A protein surface that mixes charged side chains, nonpolar patches and exposed backbone poses a chemical problem: a binder must displace water from it while compensating the polar groups it covers. The site considered here, on phosphoserine phosphatase from Rhodomicrobium, is such a surface, assembled from helices, strands and loops. All structures described are modeled, and every effect on binding is a prediction drawn from them rather than a measurement.

The target sequence is: MDIAITLTAAPESKDLLLGLSAQLQRDLNGDLEFGWLSEGEALDLILALAPEEKVAAADLKATVAAALGDAHVDFCVQPAQGRRKRMLIADMDSTIIAQECLDEMADFAGIKPQIAALTERAMRGELDFADALRERIALLRGMPKTELSRVLAERITLNRGAQALVETMNAHRGHTVLVSGGFTYFTRAVGGMAGFAKNRANQFIWEDGKLAGVEEPILGREAKLAALNDEATANGLSPEDVIAVGDGANDLSMLKAAGLGVAYRAKPVVAAEADAQVLHTELTTLLFFQGYKREDFVTSIT

The starting design, a minibinder of 77 residues, is: PDVKIIGVDDDGDLEFEVMGIEVDQEEFIEKMDAWEYEDQRTPLSVYFPGFPLPSDPDFLEEFIALFNAYDDALENR

The two are predicted to dock like this:
């Protein structure tokens, strides 16, 4: 069985990456086949394991992490076979976009402390997700749709590499799905800007052009996992064919179910439960983890 | 934006103009439904000739206007 060890760093990191690859060659005592995915930015080391060799992925991951130390390098350790995924499912807030949409709405409405207080209660387990969402939207009731349009236009930005990730997977016959515990008002626009095929989120209720509530039933904790299963099945795929990305604990069921679950700029406790993380680099690292070379990328560069 | 409500017809339905082309309420809803529920990678210009591509600088402004008009059409139905 061949194991792919992929290292990614900021562009122009050739000496760093070569030094780390040489160290891994020594530490692993194996036939590591070296290749650039992007010179000075991303490389592969392919470790061939004999059929009788039983090496836990966690042990290899720990060895690579130790070798990297505090270097600003992201990495993935996985079976080389099947690492190019057929489906992407991505969380929106703090993953595809730089912001939390409800926080931006709250700031625009001048009630950020009140919204933050509800979020803290939910984090302490005093409210479940659906109740916390209902209460936060109740505080925003009456907000004109024109103000939400301005939040979207003025406050929401794609994280670097989001468009390249989505469009490259689209160009290689991938299915791309944007999911959120937030709202289709935002996921439709973000999905359109990044090139996603599908989006799934909660729906706002409007009265006289003003925010009035959330349509029931509220998509809860399990909704992202359900979206993964539904979209994979609809496309003749299994969860093993899926790469998933998210930043929070509410993404873990989705990340763990996917063939490759990636934590994006996540807290250590979330990252420890994922298969890989992006901490130092951009979302295009998900393409390198799948074995794409930079010349395979499709960018609209917008 | 080049997405406008230009009037109300005799039946009380809204009349739209998208990229300079008139679209009645039923047709507008039908095109928006098709885009939303089929494959959102289909360019909106397939349904509304002249609509910006996602790479165009005015895409977000026109997209917001389009979806606000869609919500208005659904509410008026």

The binder meets the site with two helices and the loop region between them. Each variant carries one substitution and is compared with the template, meaning the best design up to that point.

With Q40P, in the binder's loop, predicted binding falls far below that of the starting template. Q40 packs against target A197, forms a backbone-to-backbone hydrogen bond with it, and hydrogen bonds to target N199. The proline variant cannot be placed reliably on the target. Proline lacks an amide hydrogen and restricts the backbone, so it probably disrupts this pairing. Q40 is retained.

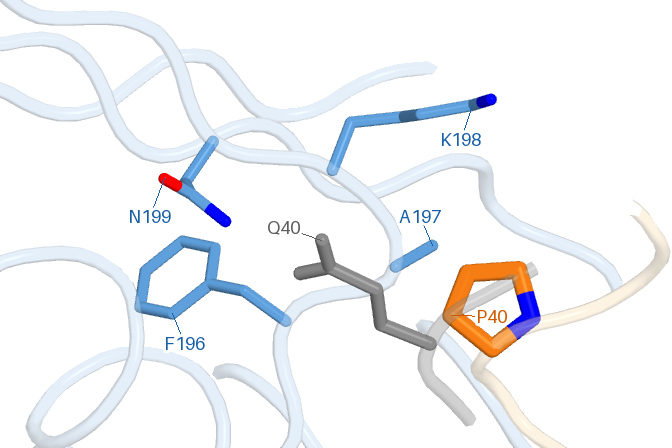
Q40P beside target A197 and N199, with the old side chain in gray, the new one in orange and target residues in blue. Throughout, dashed lines are the polar contacts of just the one model drawn; the text counts only contacts that most of the models share.

Introducing P54I, further along the loop, greatly decreases the computed affinity. P54 only grazes target G192 and M193, yet the variant has no dependable binding pose. Such slight contacts do not explain the loss, although the proline may help to shape the loop. The template is unchanged.

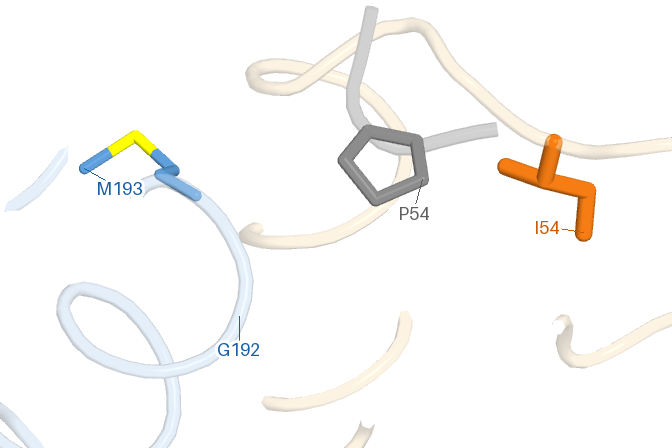
P54I, overlaid on the template's pose, near target G192 and M193.

F67N, in the second helix, is predicted to make a far better binder. The phenylalanine packs against target R188, whereas the asparagine hydrogen bonds to R188 and to the backbone of target Y185. Elsewhere, binder W35 gains packing against R188, and binder E36 a hydrogen bond to target N199. A small amide seems to suit these polar groups better than a bulky ring does. This variant becomes the template.

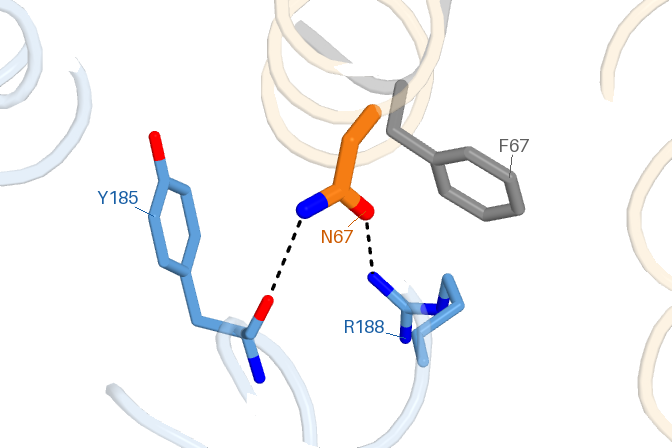
F67N with target Y185 and R188.

For the E36L variant, altered in the first helix, the modeled interface binds better. Leucine keeps the packing against target R188 but gives up the glutamate's salt bridge to it and the hydrogen bond to target N199, while binder W35 shifts from R188 to target G192. The contacts do not readily explain the gain, though the lost polar bonds may barely repay the cost of desolvating a carboxylate. L36 is carried forward.

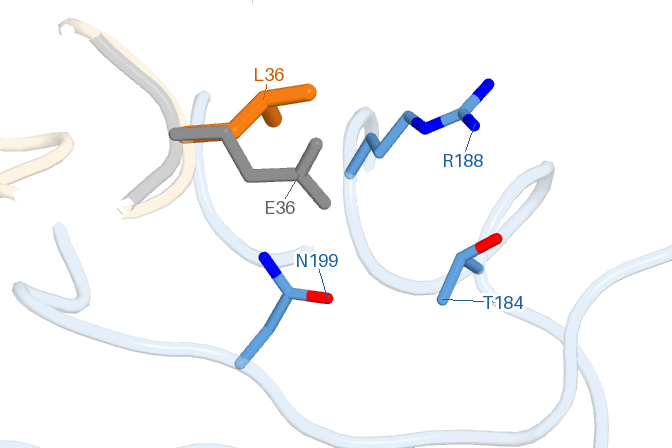
E36L with target T184, R188 and N199.

With F59I, in the second helix, the binder is expected to grip the target far less well. F59 lies against target M193, and with isoleucine no reliable complex emerges. Both side chains are hydrophobic, which suggests that shape matters: a shorter, β-branched residue may not reproduce the fit of an aromatic ring against methionine. The template keeps F59.

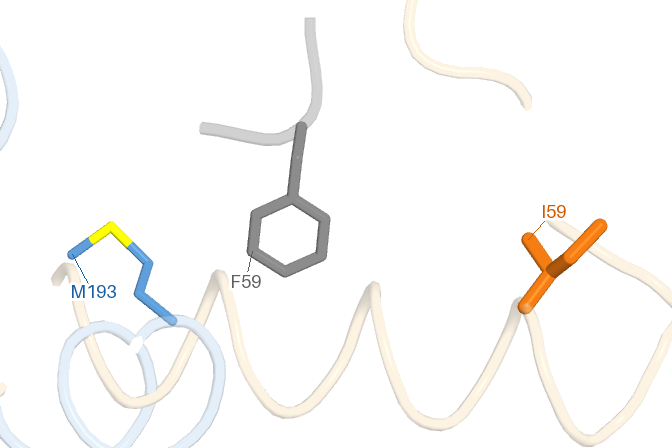
F59I, overlaid on the template's pose, beside target M193.

The loop substitution S55K appears, in the model, to impair binding severely. S55 lightly brushes I301 and T302 at the end of the target chain, and the lysine variant's placement is uncertain. A long, positive side chain may be hard to accommodate here, but these sparse contacts establish no cause. S55 stays.

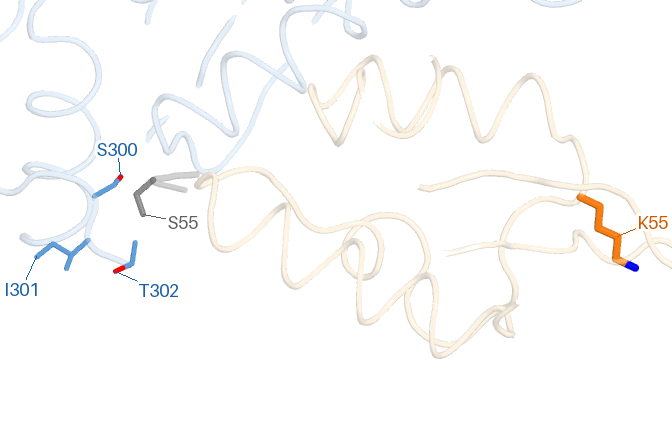
S55K, overlaid on the template's pose, near target S300, I301 and T302.

After D71K, in the second helix, computed binding moves sharply downward. Binder D71, paired with target K145 in the starting design, now forms a salt bridge with target R188 and both packs against and hydrogen bonds to target W206. The lysine variant yields no trustworthy pose, plausibly because reversing the charge turns attraction into repulsion. The aspartate is kept.

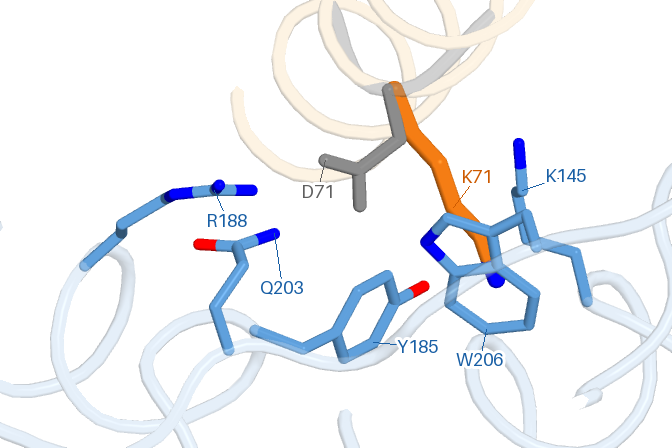
D71K, overlaid on the template's pose, among target K145, R188 and W206.

Introducing D39L into the loop greatly lowers the predicted affinity. D39 makes only marginal contact with target A197, and leucine finds no steady partner. Although binder F59 gains packing against target G192, three binder residues lose hydrogen bonds: Q40 to the backbone of target R188, R41 to target N170, and N67 to the backbone of target Y185. The effect therefore seems indirect, perhaps arising from a change in loop conformation. The substitution is set aside.

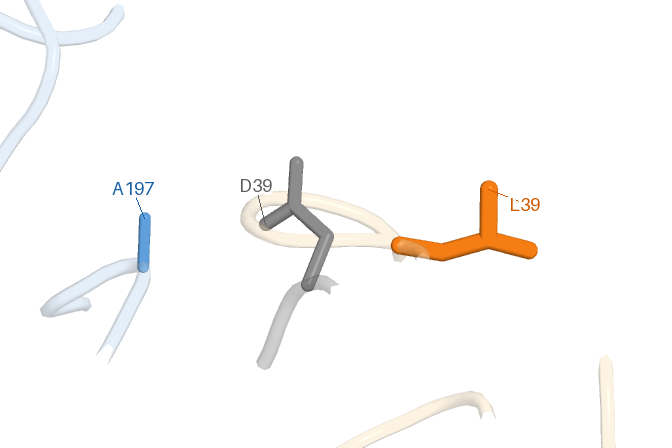
D39L near target A197.

Against the template, Q40M is predicted to give a better binder. Methionine gives up the glutamine's hydrogen bonds to target N199 and the R188 backbone, but preserves the backbone pairing with A197. Its packing also extends beyond A197 to target G191, F196, K198 and N199. A flexible, nonpolar side chain apparently gains more by filling this surface than the amide does through its hydrogen bonds. M40 joins the template.

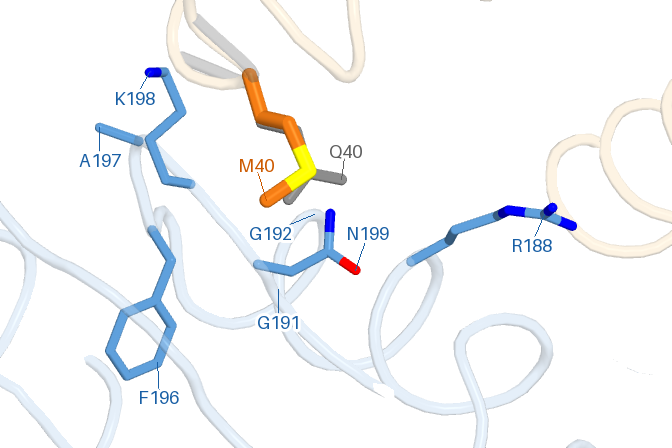
Q40M with target R188, G191 and the segment from F196 to N199.

For the F63H variant, in the second helix, the interface is computed to bind worse. F63 rests against target R188 and A189, whereas histidine retains only A189. Binder N67 also trades packing against target Y185 for packing against R188. The smaller, more polar ring probably covers this part of the target helix less well, and F63 is retained.

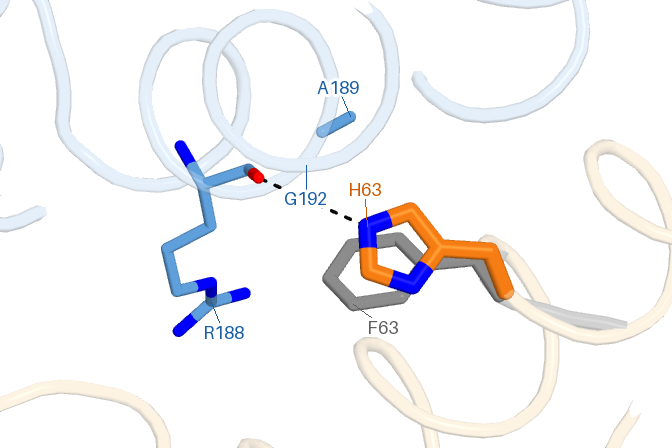
F63H with target R188, A189 and G192.

With D71R, the binder's predicted grip is far weaker. The arginine leaves the aspartate's partners, target R188 and W206, and lies against target S149 and R150, close to the latter's like charge. Binder N67 loses its hydrogen bonds to Y185 and R188 and its packing against Y185, although binder M40 gains contact with R188. Together with D71K, this suggests that positive charge is poorly tolerated here. D71 remains.

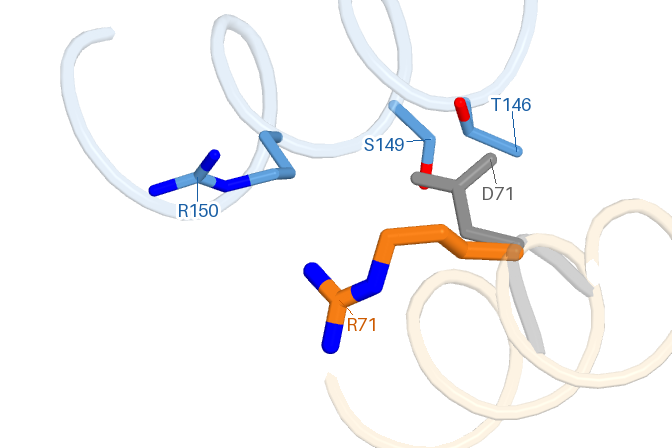
D71R near target T146, S149 and R150, with the template overlaid on the variant's pose.

S55G appears to have essentially no effect on modeled binding. In the current template the serine packs against target T302, a contact that becomes marginal with glycine. The serine side chain thus seems to contribute little, and the lysine result more likely reflects added bulk or charge than a lost hydroxyl. The template stands.

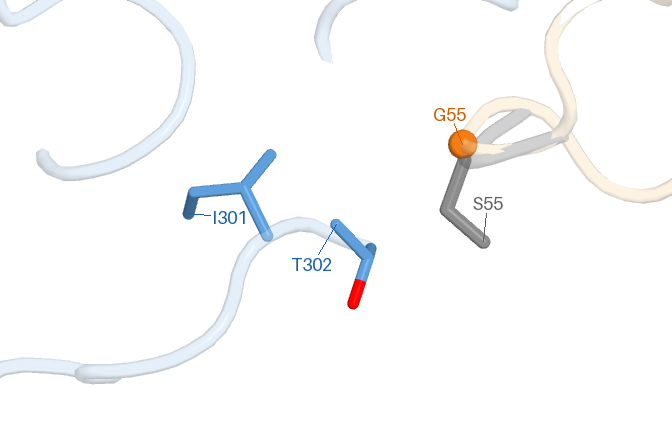
S55G beside target I301 and T302.

Per the model, binding after M40P drops far below that of the template. Proline still touches target A197 but loses the backbone hydrogen bond and the rest of the methionine's packing. Binder R41 gains contact with target F196 while losing its packing against N170 and its hydrogen bond to the G174 backbone, and binder W35 leaves target G192. Glutamine and methionine both support the backbone pairing, and proline replaces either poorly, which points to the importance of the main chain here. M40 is kept.

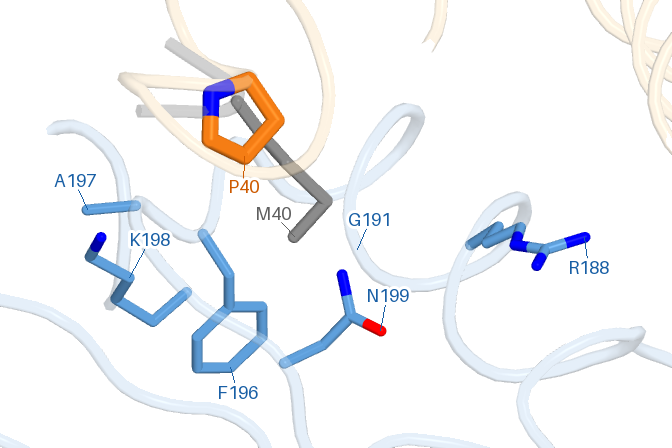
M40P with target G191 and the segment from F196 to N199.

Introducing D71E leaves the predicted affinity about the same. Glutamate preserves the salt bridge with target R188 and the packing against W206, and hydrogen bonds to target Q203 in place of W206. Binder N67 loses its contacts with target Y185, without evident net cost. Across the substitutions at position 71, charge seems to matter more than length. The template retains aspartate.

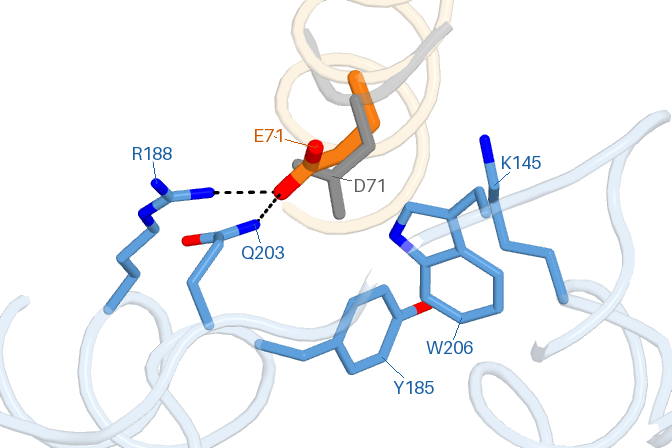
D71E with target R188, Q203 and W206.

L36E, which restores the starting residue, is predicted to leave the binder essentially unchanged. Glutamate keeps the packing against target R188 and recovers both the salt bridge and the hydrogen bond to target N199. Binder W35 returns from target G192 to R188, binder Y37 hydrogen bonds to target Q203, and binder R41 packs against target F196. Leucine's earlier advantage does not recur with M40 present, so it may depend on the surrounding residues. L36 stays.

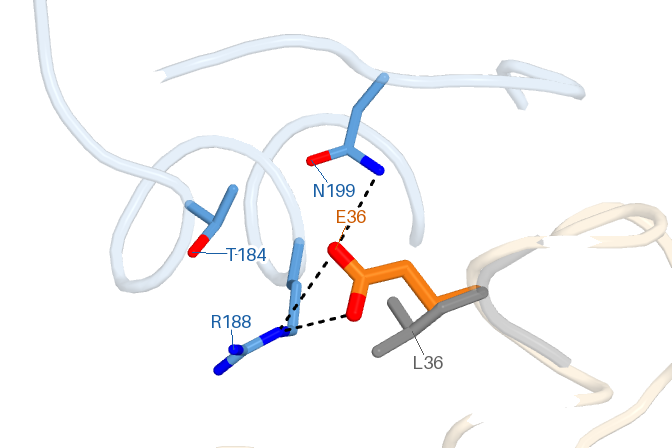
L36E with target T184, R188 and N199.

The best design overall combines E36L, Q40M and F67N. It is predicted to bind far better than the starting design, and its interface is modeled with confidence.

Its sequence is: PDVKIIGVDDDGDLEFEVMGIEVDQEEFIEKMDAWLYEDMRTPLSVYFPGFPLPSDPDFLEEFIALNNAYDDALENR

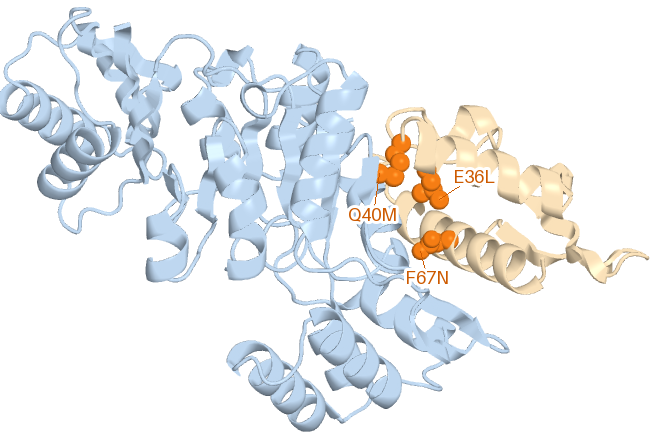
The final complex, with the target in pale blue, the binder in pale orange and the side chains that differ from the start as orange spheres.

For this target, the predictions favor a binder that surrounds R188 with complementary chemistry: a small hydrogen-bonding amide at position 67, an acid of either length at 71, and phenylalanine rather than histidine at 63. Position 36 accepts leucine or glutamate in the final context. In the loop, they favor methionine at 40, packed along target F196 to N199 with its backbone paired to A197, while in the second helix phenylalanine at 59 suits target M193. The modeled interface also draws on positions not varied here, including binder R41 at target N170, L60 and I64 against the target's helices, N68 at target S149 and Y185, and D72 at target K145.

The predictions disfavor proline at binder position 40, positive charge at 71, isoleucine at 59 and lysine at 55, where a small residue suffices. They also favor keeping D39 and P54, which scarcely meet the target but whose hydrophobic replacements carry a large computed cost.